# Designing a minibinder against a Stenotrophomonas Suppressor of fused-like protein

The site on this Suppressor of fused-like domain-containing protein from Stenotrophomonas poses a mixed chemical problem. An exposed strand offers backbone hydrogen bonds, while the neighbouring helix and loops scatter hydrophobic side chains among charged ones. A binder has to cover the nonpolar surface without stranding polar groups away from water.

Target sequence: MSTVTEQHRAVAMHAIKIMGGEGRPKVQAFHDDHRLRSVDILTTSNSPEAGLKSISSIGLSDFALRHSEGHELETRVELCACAEDDTQHWDNVVASTAFAIMRDRAAVWPGCVIPDILQDYFPSTRMPHVYLVLPFSWNDASFPGLEVPPVAINWLQCIAIHESERQLVERIGGDAFDDLLQRHEVDVLDMHRAPVAGAR

Starting binder, 82 residues: MKRKKLKFKARLLQDLEFESRTSHDKKIKRFKKGDIIDVVFEVDDETDEEEVREELSDKGLAGPSFGDDAFYFFEDDVEILR

A model of the two together, with the target as the first chain:
Amino acid sequence: MSTVTEQHRAVAMHAIKIMGGEGRPKVQAFHDDHRLRSVDILTTSNSPEAGLKSISSIGLSDFALRHSEGHELETRVELCACAEDDTQHWDNVVASTAFAIMRDRAAVWPGCVIPDILQDYFPSTRMPHVYLVLPFSWNDASFPGLEVPPVAINWLQCIAIHESERQLVERIGGDAFDDLLQRHEVDVLDMHRAPVAGAR
Amino acid sequence: MKRKKLKFKARLLQDLEFESRTSHDKKIKRFKKGDIIDVVFEVDDETDEEEVREELSDKGLAGPSFGDDAFYFFEDDVEILR
């Protein structure tokens, strides 16, 4: 039986508190094509500021993830994103990213790339990949973790990156790539942005 | 883990729609203003039901729905009934 659990409620309330916004938050249930997996996607309007929307997953944190060495992590993950209000499909992007993580049960952290997610929703995109970062779009430049004993839940922000940027991450690592994004003041919300300098 | 389910009656304060999607189809569940629904919470066995009722009346975050999907009801969506 599918019900909203206390953990789901805590995740939703935490995301609403951090993301803010105007009006009623929207929640949609997403299922993969075989209805084997589901995730709820919460969206707030005019958040973090007018003209933008904020998106959080609810329910990815139900799943224990495994380190490449085989052991399960105590830390659980939810996803978030920020998009211009009129950009469609970012709820789908977050949901599909969550499904990819659920399918593999592999641990993710800041600096991970989930390939080819955006292609299904933006067929002409030059940025087909989701890159995971520590959340930075909301006030305080963070999305604080949530303790729901016995687990801790952290949020990772999804941004779109180019194939050349995926290759750069492989070469220099996530920390160095994040520094390049910050140094060059890359507008990660711009779906038509050029690759960051150094990824050309 | 010793858990129990608490159920409260709530009245909807506005019309609501919830979407449940796959890549191929979309289902919409509609609720009408005035509908009486059950809001179900899973809590520890020791939890005092009246304390939960008071918190829900004050804070309002939605409980589970009936059916295949969870539906979220927020503070301004419902009035918890005594």

All structures and changes in binding described here came from computation, and none was checked by experiment.

In the starting model, the binder's second strand paired with the target's backbone at Ala29 and His31. A long binder loop placed Leu61 against the target's helix and Tyr72 among its Val4, Val27, Asp40 and Ile58. Each trial mutated the parent sequence, meaning the best binder so far, and was compared with it.

## The aromatic loop near the target's Arg24

Trial 1 changed phenylalanine 73 to proline, and the predicted effect was strongly negative. Phe73 had only grazed the target's Arg24, but with proline no reliable binding pose emerged. Proline restricts the backbone and lacks an amide hydrogen, so it may have distorted the loop carrying the binder's Tyr72 and Phe74.

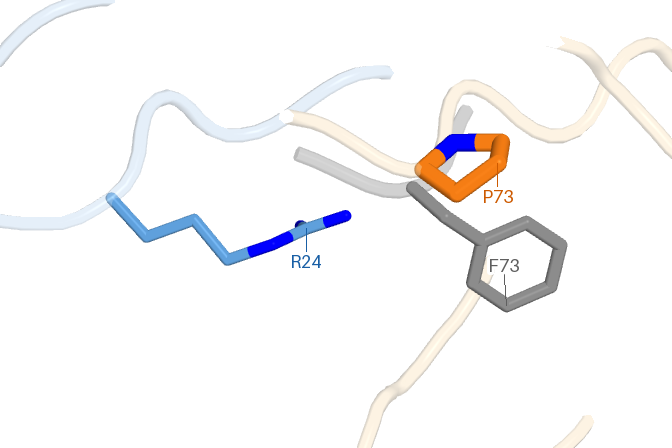
Phenylalanine 73 to proline near Arg24, with the old side chain in gray, the new one in orange and target residues in blue. In every panel, a dashed line is a polar contact in that particular model; a bond that most other predictions lack is treated as absent in the text.

Trial 2 changed phenylalanine 73 to tryptophan, which was expected to reduce affinity. The larger ring gave up the faint contact with the target's Arg24 and found no consistent replacement. Together, these variants suggested that phenylalanine helped shape the binder's own loop, and it stayed.

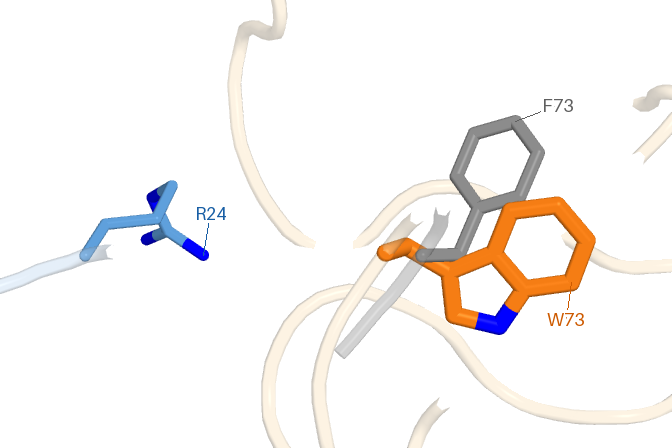
Phenylalanine 73 to tryptophan, beside the target's Arg24.

## The binder's second and fourth strands

Trial 3 combined glutamate 19 to leucine with serine 20 to arginine, giving what was expected to be a weaker binder. Leu19 kept the backbone pairing with the target's Ala29 and also rested against Gln28. Arg20 lay against the target's His31 but lost serine's hydrogen bond to it, and brought a positive charge near Arg35. Repulsion may have outweighed the gains, which included a hydrogen bond from the binder's Gly60 backbone to the target's Arg9, but the mutations were not tested separately. Neither was kept.

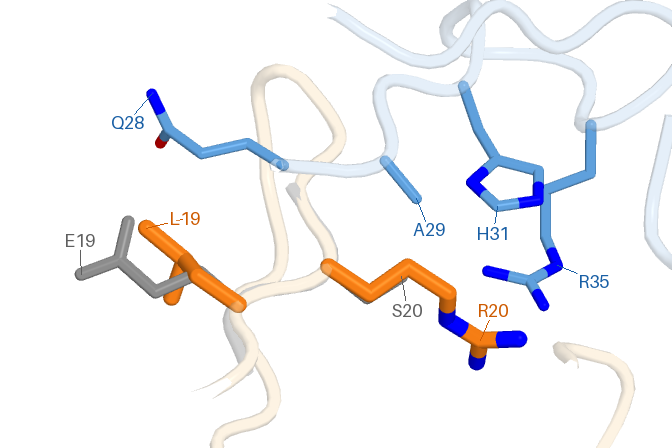
Glutamate 19 to leucine and serine 20 to arginine, with the target's Gln28, Ala29, His31 and Arg35.

Trial 4 changed glutamate 42 to arginine in the fourth strand, and predicted affinity was essentially unchanged. Glutamate had skimmed the target's Glu6, and arginine similarly brushed Thr3, Val4 and Glu6. The binder's Arg3 gained a salt bridge with that Glu6, yet the charge reversal brought no net benefit and was dropped.

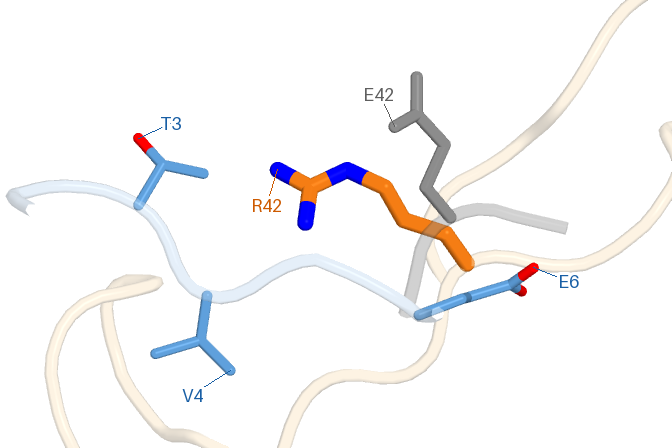
Glutamate 42 to arginine, near the target's Thr3, Val4 and Glu6.

Trial 5 paired arginine 21 to glutamine with glycine 63 to threonine, and the predicted effect was neutral. Gln21 preserved the backbone hydrogen bonds to the target's Ala29 and His31 and the contact with Phe30, interactions that evidently did not require arginine. Thr63, like glycine, only skirted the target's Val4, while the binder's Thr22 gained contact with the target's Arg35. The parent sequence stood.

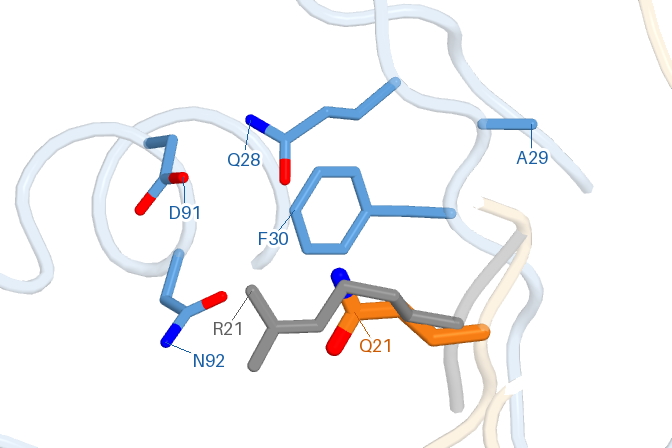
Arginine 21 to glutamine, with the target's Gln28, Ala29, Phe30, Asp91 and Asn92.

## The binder's N-terminus and long loop

In trial 6, methionine 1 to arginine was expected to enhance affinity. Neither residue made lasting contact with the target, although the binder's Gly60 backbone gained a hydrogen bond to the target's Arg9. That bond had also appeared in trial 3, so the contacts did not fully explain the gain. This variant became the parent sequence.

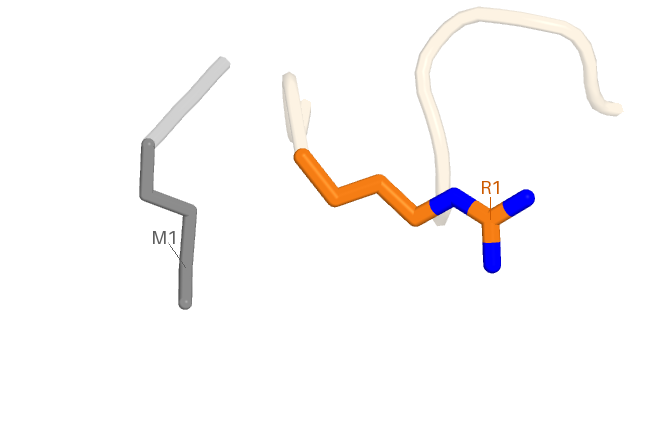
Methionine 1 to arginine, with the old binder overlaid on the new pose and no target residue near enough to draw.

Trial 7 changed glycine 63 to serine, with a negative predicted effect. Serine brushed the target's Val4, which glycine no longer reached in this parent sequence. Further along the loop, the binder's Ser65 lost its hydrogen bond to the target's Ser2 backbone, and its Ala70 left the target's Thr3. The loop may have shifted, though threonine's neutral showing in trial 5 argued against a strict need for glycine. The mutation was discarded.

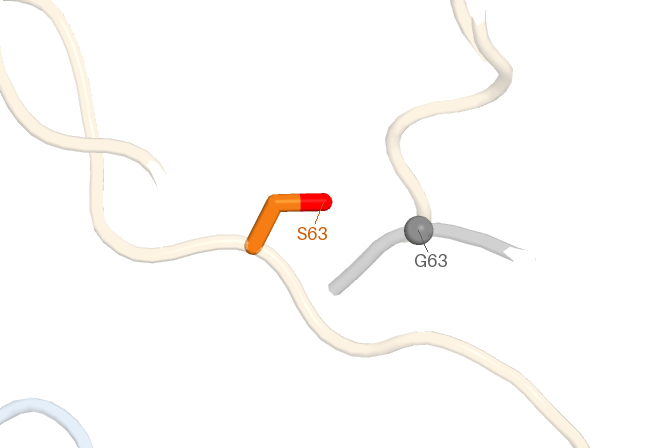
Glycine 63 to serine, with the old binder superposed on the new pose and no target residue within drawing range.

Trial 8 made two mutations, glutamate 42 to aspartate and serine 65 to alanine, and the result was expected to be a weaker binder. Asp42 remained peripheral, lightly touching the target from Thr3 to Glu6. Ala65 lacked the hydroxyl that had bonded to the target's Ser2 backbone, and also lost contact with the target's Met1. That missing anchor was a plausible cause, although aspartate could have contributed. Both were dropped.

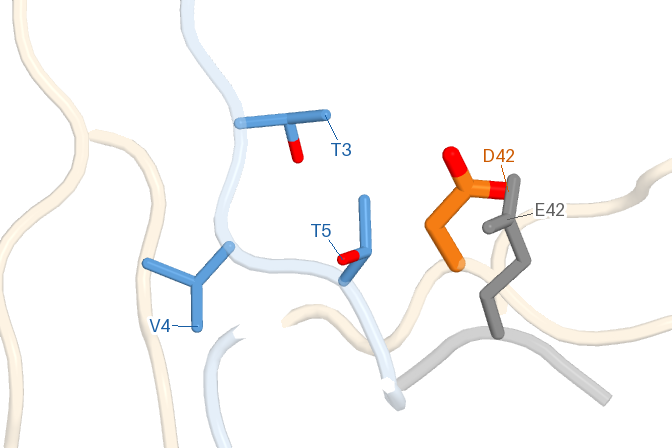
Glutamate 42 to aspartate near the target's Thr3, Val4 and Thr5, with the old binder overlaid on the new pose.

Trial 9 changed glycine 60 to glutamate and was expected to reduce affinity sharply. An acid near the target's Arg9 might have formed a salt bridge, but Glu60 made no stable contact and forfeited glycine's backbone hydrogen bond to that arginine. The binder also lost the salt bridge from Asp68 to the target's Arg35 and the contact from Ala70 to Thr3. Glycine, which was retained, probably allowed a loop conformation that glutamate could not easily adopt.

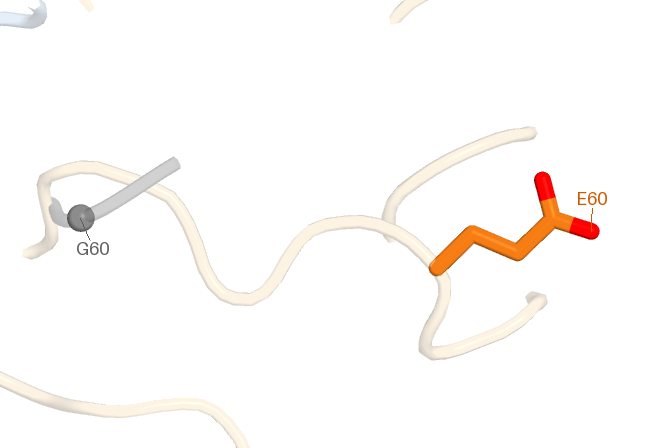
Glycine 60 to glutamate, with the old binder laid over the new pose and no target residue close enough to show.

## Side chains around the paired strand

For trial 10, phenylalanine 18 to glutamate, the predicted effect was large and negative. The ring had lain against the target's Arg24, and glutamate formed a salt bridge with it instead. Meanwhile the binder's Arg21 lost a salt bridge to the target's Asp91, and its Ser65 lost the bond to Ser2. An exposed ion pair competes with water and was probably a poor substitute for aromatic packing, so Phe18 stayed.

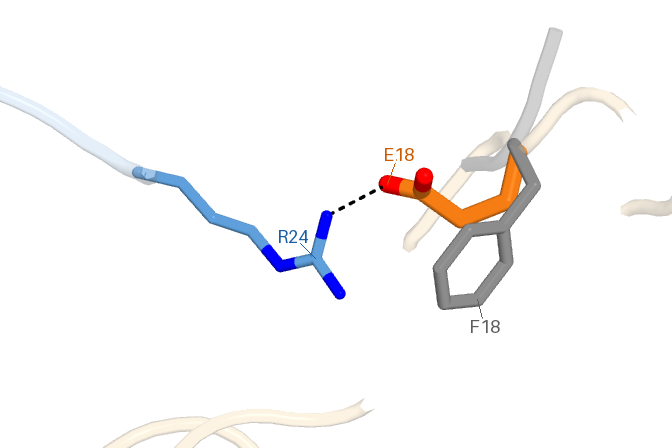
Phenylalanine 18 to glutamate beside the target's Arg24, with the old binder superposed on the new pose.

Trial 11 changed serine 20 to aspartate, yielding what was expected to be a much weaker binder. In this parent sequence, serine only grazed the target's Ala29 and His31. Aspartate touched Ala29, hydrogen bonded to His31 and formed a salt bridge with Arg35. However, the binder's Asp68 lost Arg35, its Asp69 lost the bond to His31, and its Ser65 again released Ser2. The new acid seemed to compete with the loop's acids for the same partners, and it was not kept.

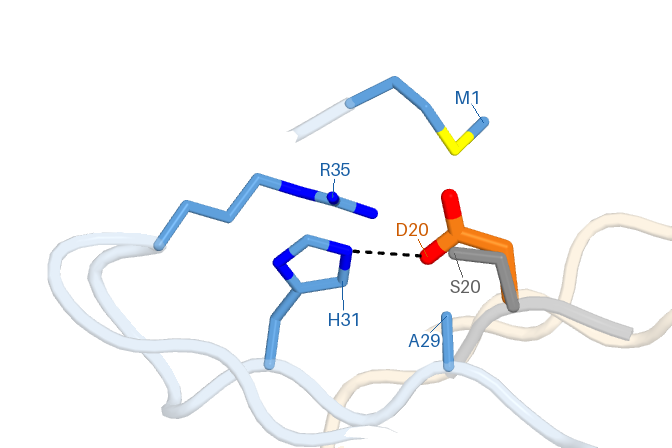
Serine 20 to aspartate, with the target's Met1, Ala29, His31 and Arg35.

## The pocket and the target's N-terminal segment

Trial 12 combined glutamate 42 to leucine with tyrosine 72 to leucine, and was expected to reduce affinity greatly. Leu42 lost the slight contact with the target's Glu6. Tyr72 had nestled among the target's Val4, Val27, Asp40 and Ile58, hydrogen bonding to Asp40 and making a backbone hydrogen bond with Arg24. Leu72 merely brushed Val4, Arg9, Ala12 and Arg24, and the binder's Ser65 bond was lost too. Leucine's shorter reach and missing hydroxyl offered the likelier explanation, though neither mutation was isolated. Both were discarded.

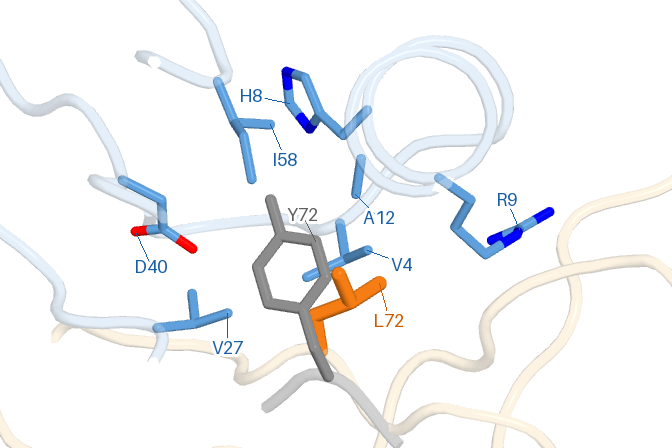
Tyrosine 72 to leucine, among the target's Val4, His8, Arg9, Ala12, Val27, Asp40 and Ile58.

Trial 13 changed aspartate 44 to proline, and the predicted effect was positive. Aspartate had made no consistent contact, whereas proline settled against the target's Glu6. The mutation removed a negative charge near that glutamate and may also have stiffened this part of the fourth strand. It joined Arg1 in the parent sequence.

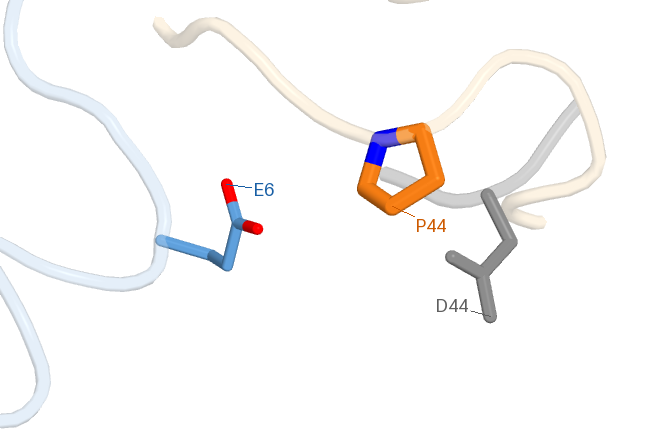
Aspartate 44 to proline beside the target's Glu6, with the old binder overlaid on the new pose.

## The target's strand and its neighbouring loops

Trial 14 paired arginine 21 to histidine with valine 40 to isoleucine, and this variant was expected to be a stronger binder. His21 kept the backbone pairing with the target's Ala29 and His31, the hydrogen bond to Gln28 and the contact with Phe30. It packed more closely with Gln28 but gave up the salt bridge to Asp91, and the binder's Thr22 lost contact with His31. Ile40, like valine, lay against the target's Thr3. Either side chain might have improved the fit, and both were carried forward.

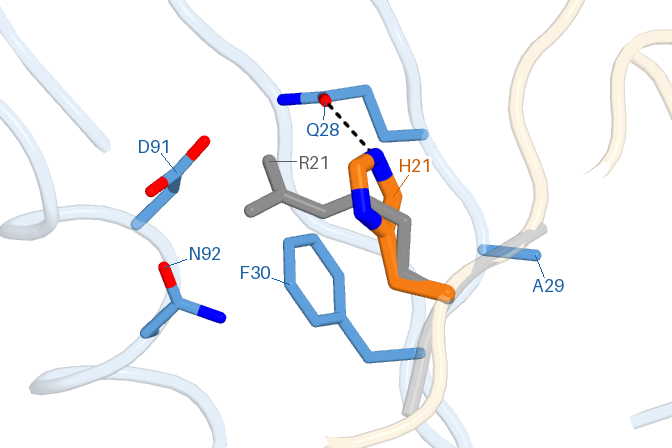
Arginine 21 to histidine, with the target's Gln28, Ala29, Phe30, Asp91 and Asn92.

Trial 15 changed histidine 24 to lysine and aspartate 69 to asparagine, with a strongly negative predicted effect. Lys24 lost histidine's light contact with the target's Asp33. Asn69 still hydrogen bonded to the target's His31 but no longer rested on Ala29. The binder gained contacts around the target's Arg24 and Val27, while its Lys5 and Phe41 lost their hold on the segment from Thr3 to Thr5. The parent sequence was retained.

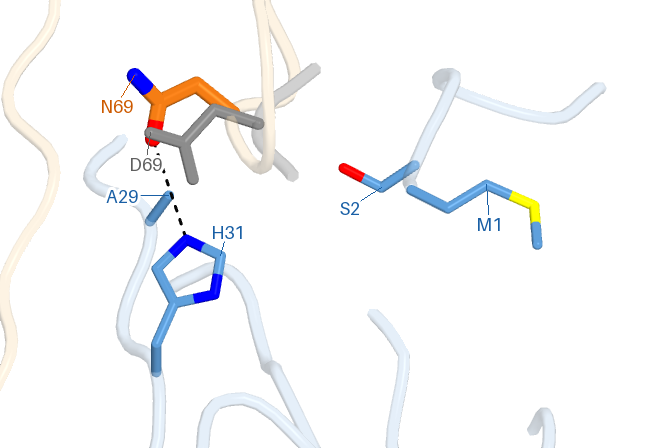
Aspartate 69 to asparagine, near the target's Met1, Ser2, Ala29 and His31.

Trial 16 made aspartate 69 to asparagine alone, which was expected to reduce affinity severely. This time Asn69 kept the contact with the target's Ala29 but lost the bond to His31, which the binder's Ser20 took up. Contacts with the target's Thr3, Val4 and Asp33 also disappeared. Asparagine thus did enough harm by itself and was rejected. Because it fared badly with or without the His31 bond, aspartate's charge probably mattered beyond that interaction.

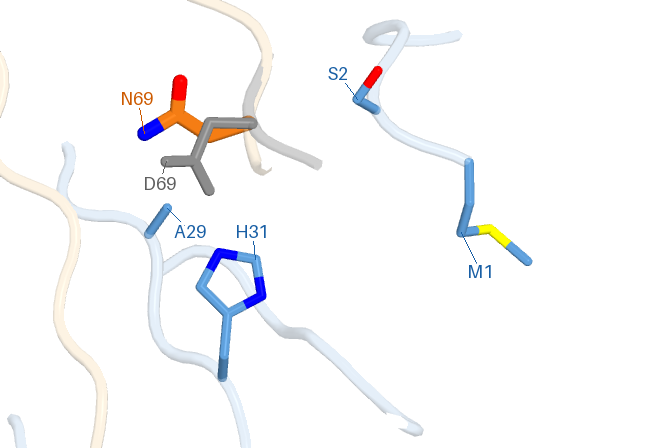
Aspartate 69 to asparagine as a single mutation, with the target's Met1, Ser2, Ala29 and His31.

Trial 17 changed alanine 70 to isoleucine, and the product was expected to be a far weaker binder. Alanine had fitted against the target's Ser2 and Thr3 while pairing backbone to backbone with its Met1. Isoleucine spread across Met1 to Val4 but lost that hydrogen bond. The binder's Lys5 also left the target's Thr3, and its Glu55 and Leu56 lost interactions with Arg9. The branched side chain probably wedged the surfaces apart, and alanine stayed.

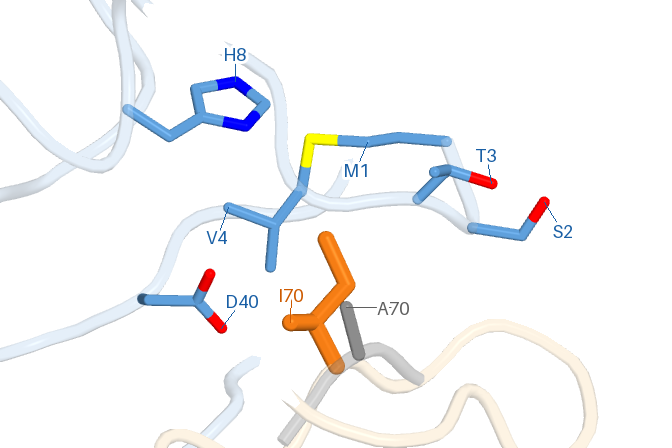
Alanine 70 to isoleucine, with the target's Met1, Ser2, Thr3, Val4, His8 and Asp40.

## The complex and what the target wants

The best design came from trial 14 and carried Arg1, His21, Ile40 and Pro44. It was expected to be a much stronger binder than the starting sequence, and its interface was modelled with confidence.

Final binder: RKRKKLKFKARLLQDLEFESHTSHDKKIKRFKKGDIIDVIFEVPDETDEEEVREELSDKGLAGPSFGDDAFYFFEDDVEILR

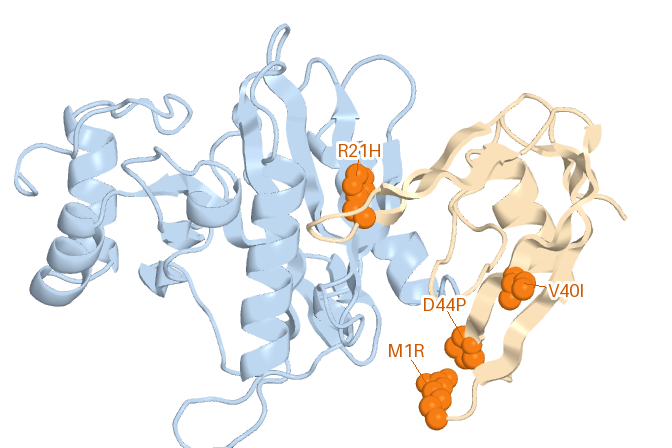
The whole final complex, with the target in pale blue, the binder in pale orange and side chains that differ from the start as orange spheres.

The predictions favored a binder that held both the target's exposed strand and its N-terminal segment through backbone hydrogen bonds. Binder residues 19 and 21 paired with the target's Ala29 and His31, while Glu42 paired with its Val4 and Glu6, and Ala70 with its Met1. The favored side chains around these anchors were a small alanine at 70, a serine hydroxyl at 65, proline at 44, and histidine at 21 together with isoleucine at 40.

Elsewhere, the models favored tyrosine at 72 to fill the pocket and reach the target's Asp40, phenylalanine at 18 and 73, and aspartate at 69 beside the target's His31. Gly60 engaged the target's Arg9, supported by the binder's Phe41, Glu55, Leu56 and Leu61. Arginine at 1 was favored for reasons the contacts left unclear.

The predictions disfavored charge at 20, acids at 18 and 60, serine at 63, bulk at 70, and proline or tryptophan at 73. Above all, they favored keeping the long loop seated, since a new salt bridge or broader contact repeatedly failed to compensate when its existing interactions were lost.